A nanobody against a Clostridium ASCH domain-containing protein

A lysine projects from a strand of this ASCH domain-containing protein from Clostridium, in a site that mixes charged side chains with a loop bearing a proline and two leucines. All structures and outcomes here are computed, and no experiment backs them.

The target sequence is: MLHEMKLRSEEFSSVKYNNKIMEVRLNDEKRRKINVGDKIIFYRLPELTESVLVKVKRIYKFLTFKELYDRFPSSYFGYGNLDIYQILNKIYSIYSPRQEKEKGVVAIMFQVEKYK

The starting nanobody is: QVQLQESGGGLVQPGGSLRLSCAASGFTFSDRHMSWVRQAPGEGREWVSVIDDDEPYLYYVDSVKGRFTIARDNVKNTLYLLMDSLKSDDTAVYYCAKLQRRRGFRLSYYWGQGTQVTVSS

Structure prediction before any mutation:
């Protein structure tokens, strides 16, 4: 199955140039429809003219972002030199603790198939 | 028929505020990627802000972060751009844009006619 997701420009660049292989989101209804073996097109915000096709390799679910980010090397997310607190500050600028509690969190591990 | 009508532009002093509106019709507003895009004289188009119900975050171009707020009213089918602390560099025609889906993975935009914002002392 093919899914469409949008990435902030910096995260998109990390997929392309910094070996980012894992995307982190709330485990909301849209993410719950994604399964291992499915494909995702990531579009680069804001213009959406660039894209990358990836295949879902693994899906990991956690109660909190801290548990998720503690489990994997920061390089998987494209964060070379950020510590856990810097990473948490970034993700909490996007999502609230209330959303985290209500939905849980998901890490989607992927492999790039094609740049477009 | 998709229709986008921008309003709320005008002349304002530096430091002032404006609220731009985009009245939308002819599509299901609440599940669409919507954008504000501006074009200053002699410049290309610049994406200012984006809102998307299927994604977790709002986009703002760096030059407007902390000053502009995108919002939508799904009851009135209206997109807003709340503009505070306006600067002369914000002078532009502001367009509302609706993302459309084309064949395959190629995407395109439907554009409104724009509303002029002029910030001058």

Numbering runs sequentially along each chain and follows no antibody scheme. The lysine is target K6, met at the start by binder H33, D52 and E55. CDR2 also reaches the target's basic R8, R25, K30 and R31, while CDR3 lies against target E4, I41, Y43 and L48. Each step modifies the working design, the best one so far.

1. Y57N, L58F and F105S together rank lower than the start. Binder N57 keeps target R8 but gives up L45 and I94, and S105 loses both the packing on target I41 and a backbone hydrogen bond to Y43. F58 only grazes the target. Losing two aromatic rings from the interface is the likely cost, though the changes cannot be separated.

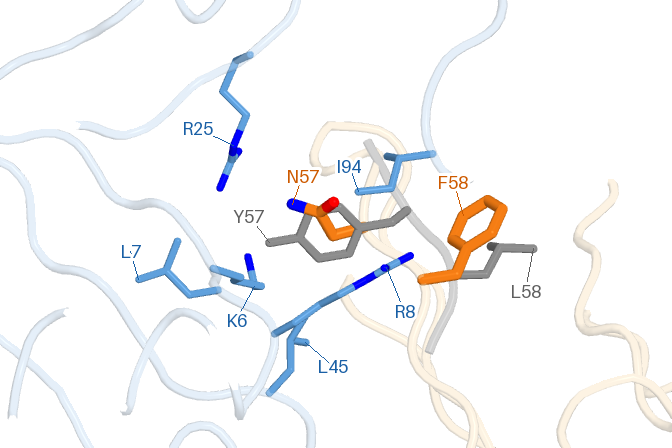
Y57N and L58F near target R8, L45 and I94, with old side chains gray, new ones orange and target residues blue. In every panel, a dashed line is a polar contact in that particular model; some don't hold up in repeat predictions, and the text doesn't count them.

2. P56L, R101Y and L107R are predicted to diminish binding sharply. The original residues touch target R25, I94 and Y95 (from P56), E4 (from R101), and Y43 and L48 (from L107). The variant cannot be placed reliably, so its contacts offer no explanation.

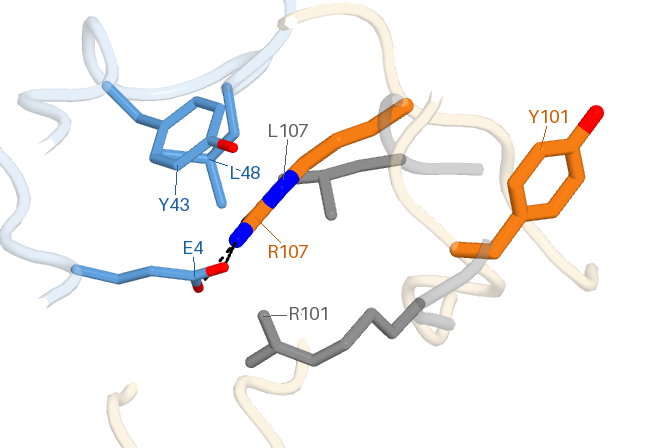
L107R and R101Y with target E4, Y43 and L48.

3. R101W alone ranks lower. The arginine's salt bridge to target E4 disappears, and the tryptophan finds no steady partner in this pose. New contacts from binder G104 and F105 apparently do not compensate.

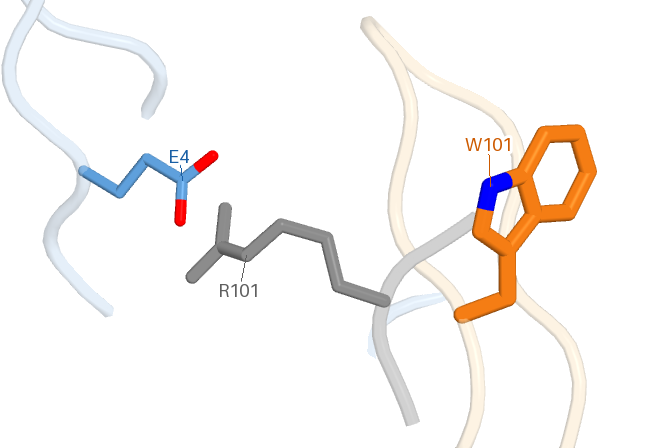
R101W beside target E4.

4. Combining F29D, H33Y and R101W is predicted to boost binding, and this becomes the working design. Y33 keeps target K6 and L48, adds L45 and hydrogen-bonds to the P46 backbone, while binder D31 gains a salt bridge to K6. Neither D29 nor W101 makes steady contact. That points toward Y33, although an indirect effect of D29 on CDR1 is also possible.

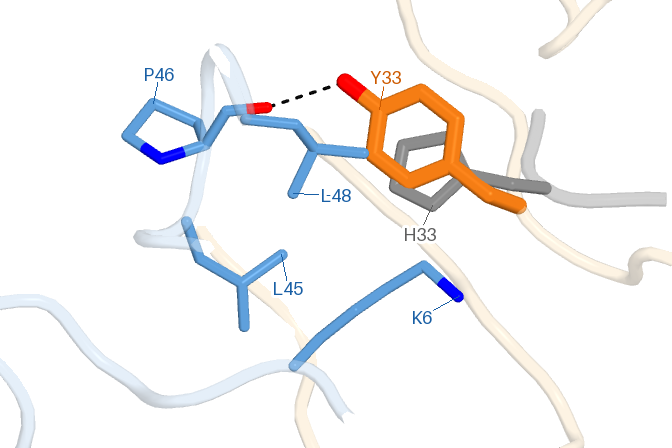
H33Y among target K6, L45, P46 and L48.

5. P56G ranks higher and is carried forward. The proline rests on target I94 and Y95, whereas with glycine the pose shifts and both G56 and E55 form backbone hydrogen bonds to target R8. Binder F105 makes one to target Y43. Glycine's flexibility and free amide probably allow a main-chain pairing that proline hinders.

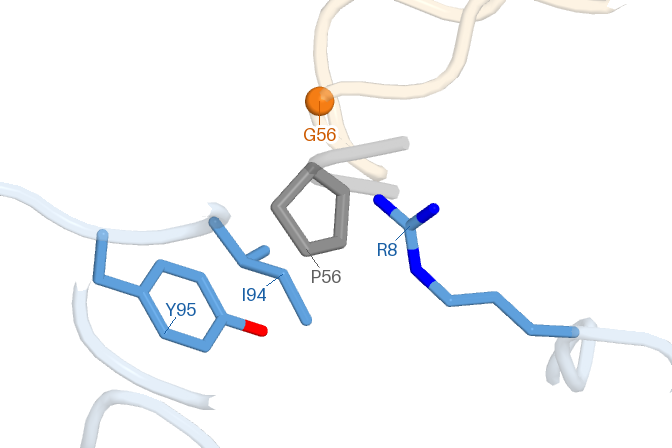
P56G with target R8, I94 and Y95.

6. With D52N, the design ranks far lower. The salt bridge from this position to target K6 goes, and binder Y33 loses its hold on target P46 and L48. Asparagine may be unsettling its surroundings, so the missing charge need not be the whole cause.

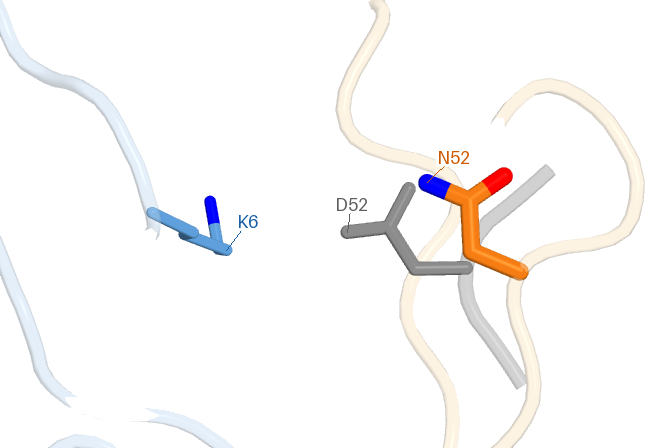
D52N beside target K6.

7. G56P, Q100R and W101R are predicted to diminish binding. Proline returns to target I94 and Y95, the pose shifts, and both backbone bonds to R8 vanish. W101, which in the working design now lies against target E4 and Y43, gives way to an arginine that pairs with E4 but sits near the positive K6. R100 makes no steady contact. Either reversion could be responsible.

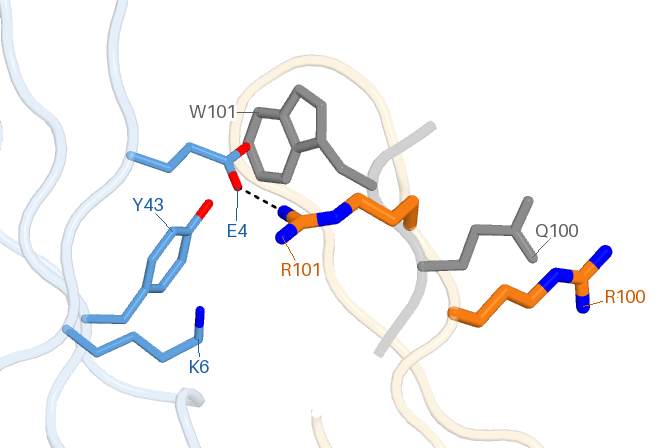
W101R and Q100R near target E4, K6 and Y43.

8. E55W, L107I and Y109R leave the ranking about level and are not kept. W55 trades a salt bridge with target R25 for broader packing across K6, R8, L45 and I94, and the backbone bonds to R8 are lost. I107 keeps the leucine's partners, and R109 adds a bond to the target L48 backbone. Gains and losses plausibly cancel.

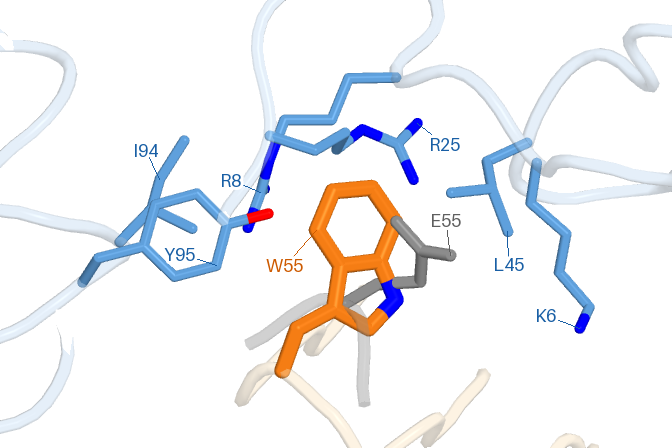
E55W among target K6, R8, R25, L45 and I94.

9. Y33H, D52A and G104N rank higher, and all three enter the working design. The restored histidine holds target K6, L48 and the P46 backbone. A52 has no steady contact, and N104 only brushes target L2 and I41. The contacts do not explain the gain, but the salt bridge from position 52 is evidently dispensable here, perhaps because binder D31 also pairs with target K6.

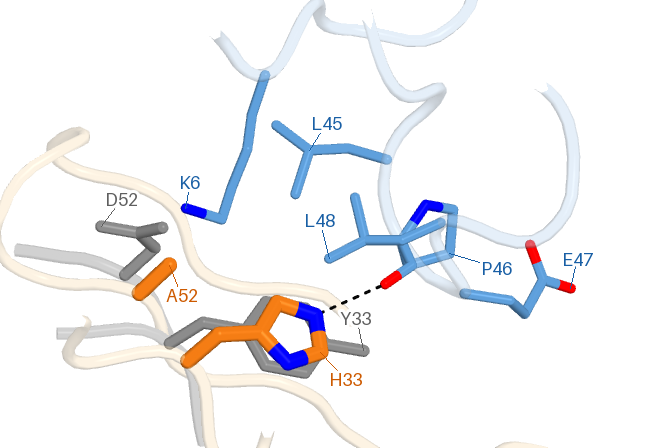
Y33H and D52A with target K6, P46 and L48.

10. Predicted binding diminishes with Y59H, R106L and Y109W. H59 still meets target P46, and position 106 remains marginal. The clearest difference is that W109 leans on target L48 instead of hydrogen-bonding to the E47 backbone, which may account for some of the loss.

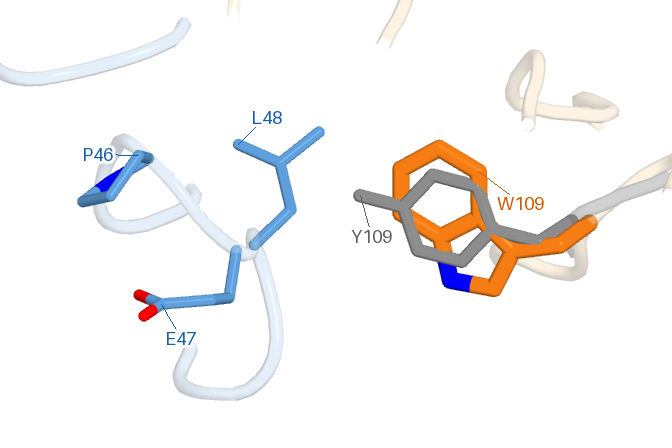
Y109W beside target P46, E47 and L48.

11. F105W ranks about the same, so phenylalanine stays. Both rings lie across target L2, H3 and E4, with the backbone bond to Y43 intact. Tryptophan adds a hydrogen bond to the target L2 backbone without evident benefit, suggesting that either aromatic serves.

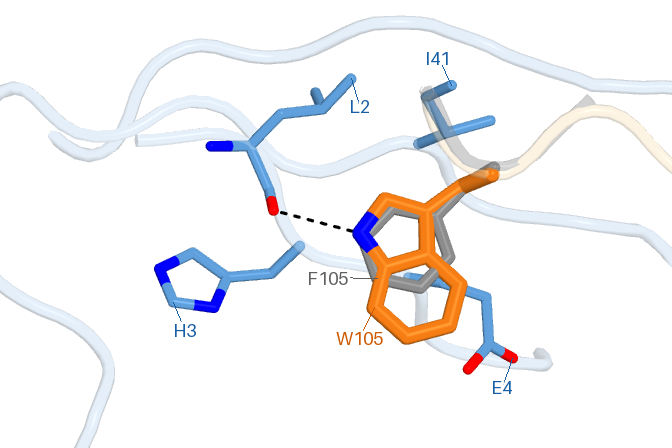
F105W with target L2, H3, E4 and I41.

12. The variant with G56A, Y57T and Y109R ranks lower. A56 preserves the bond to target R8, and R109 the bond to target E47. The smaller T57 keeps target L45 and picks up K6 but releases R8 and P46, while binder H33 loses its bond to P46 and binder E55 its salt bridge to target R25. Poorer coverage of the target loop is a reasonable suspect.

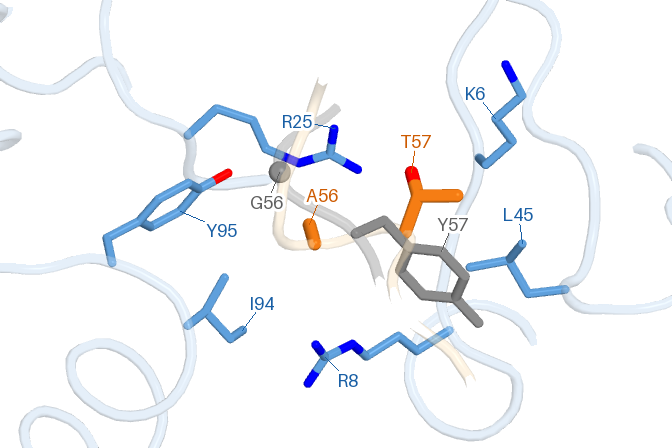
Y57T and G56A near target K6, R8, R25 and L45, with the old binder laid onto the new pose.

13. W101S is predicted to diminish binding greatly. Serine scarcely reaches target E4 and leaves Y43 altogether, and binder H33 and V50 lose their contacts with target P46. The large ring seems to steady the interface beyond its immediate neighbours.

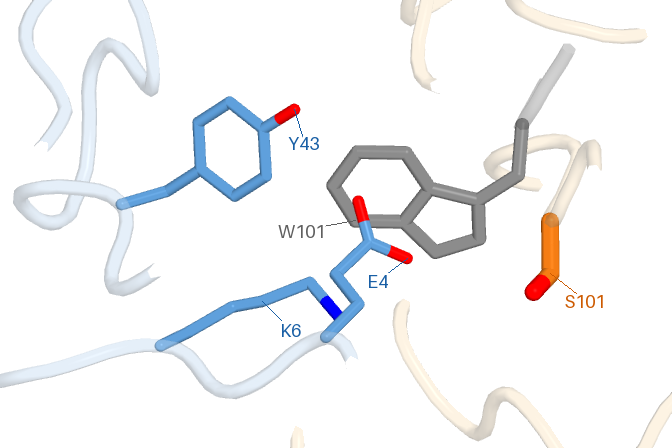
W101S with target E4, K6 and Y43.

14. W101I ranks lower too, though less severely. Isoleucine only skims target E4 and K6, without the tryptophan's packing on Y43. Hydrophobicity alone appears insufficient, and the reach and flat face of the indole probably matter.

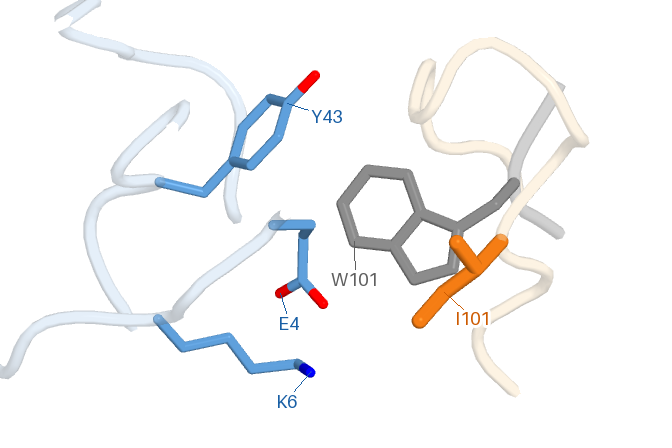
W101I beside target E4, K6 and Y43.

15. W101K, N104W and L107F rank far lower. They replace both side chains that lie against target Y43 and add bulk at a marginal position. No dependable pose emerges, so the cause remains open.

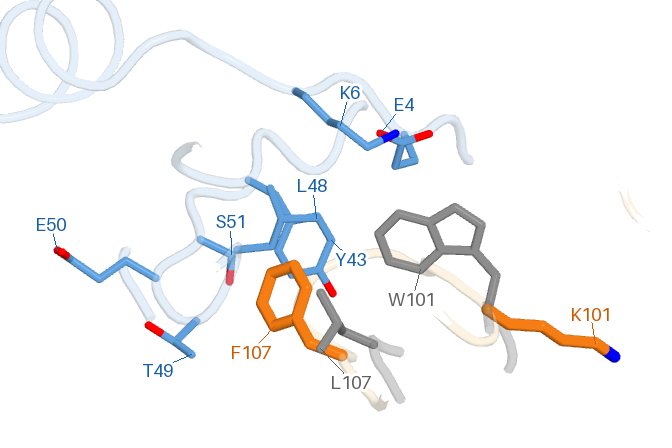
L107F and W101K near target E4, K6, Y43 and L48, with the variant laid onto the earlier design's pose.

16. G56E, W101M and Y109R are predicted to diminish binding steeply. E56 keeps the bond to target R8 and adds target Y95 and Q99, and R109 still bonds to target E47. However, M101 touches target E4 without Y43, binder F105 slips off target H3 and E4, and binder E55 approaches the like-charged E4. Lost CDR3 packing and repulsion may both contribute.

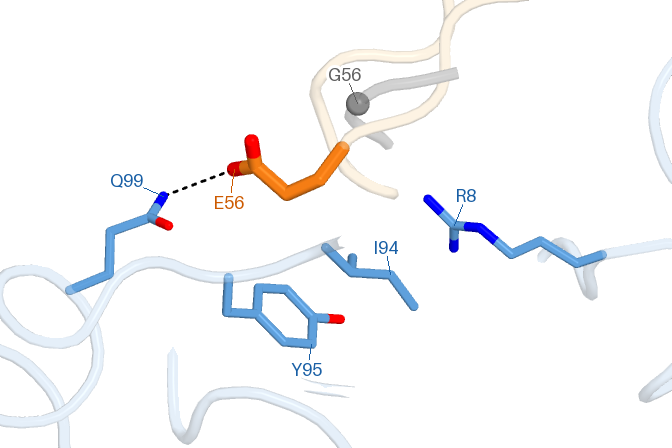
G56E with target R8, I94, Y95 and Q99.

17. With H33I, G56E and N104V, the design ranks far lower. Isoleucine's side chain cannot make the histidine's hydrogen bond to the target P46 backbone, but without a trustworthy pose that explanation is only a guess.

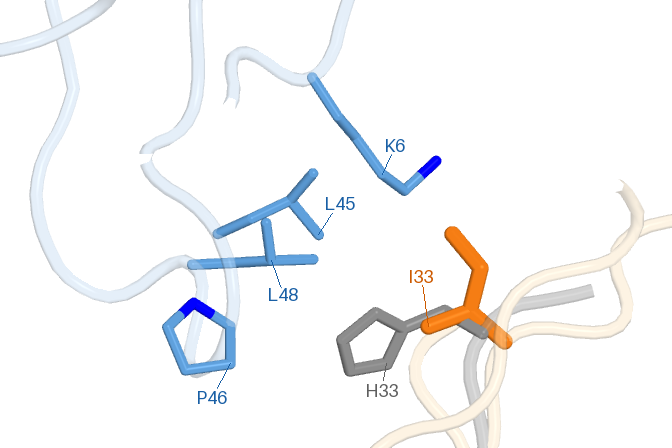
H33I near target K6, L45, P46 and L48, with the variant laid onto the earlier design's pose.

The best design is the one from step 9, which ranks far higher than the start and has a confidently predicted interface. It carries F29D, D52A, P56G, R101W and G104N.

Its sequence is: QVQLQESGGGLVQPGGSLRLSCAASGFTDSDRHMSWVRQAPGEGREWVSVIADDEGYLYYVDSVKGRFTIARDNVKNTLYLLMDSLKSDDTAVYYCAKLQWRRNFRLSYYWGQGTQVTVSS

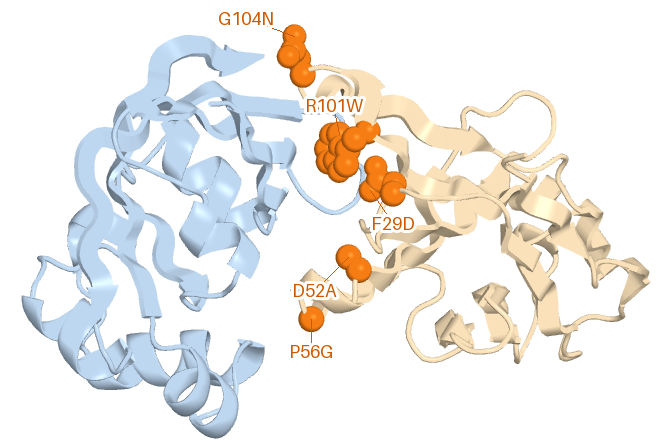
The final complex, with the target pale blue, the binder pale orange and side chains that differ from the start as orange spheres.

The predictions favor a binder that surrounds target K6 and pairs its own backbone with target R8. In CDR1, that means an acidic D31 for the lysine, and histidine or tyrosine at 33 to pack and to bond to the target P46 backbone. In CDR2, it means glycine at 56, with E55 reaching target R25 and tyrosines at 57 and 59 covering target L45 and P46.

In CDR3, they favor tryptophan at 101 once the pose lets it lie on target E4 and Y43, an aromatic at 105, an aliphatic residue at 107, and a donor at 109 for the target E47 backbone. They disfavor proline at 56, asparagine at 52 and smaller side chains in place of W101. Shrinking Y57 or putting glutamate at 56 also looks unpromising, though that evidence comes only from combined changes.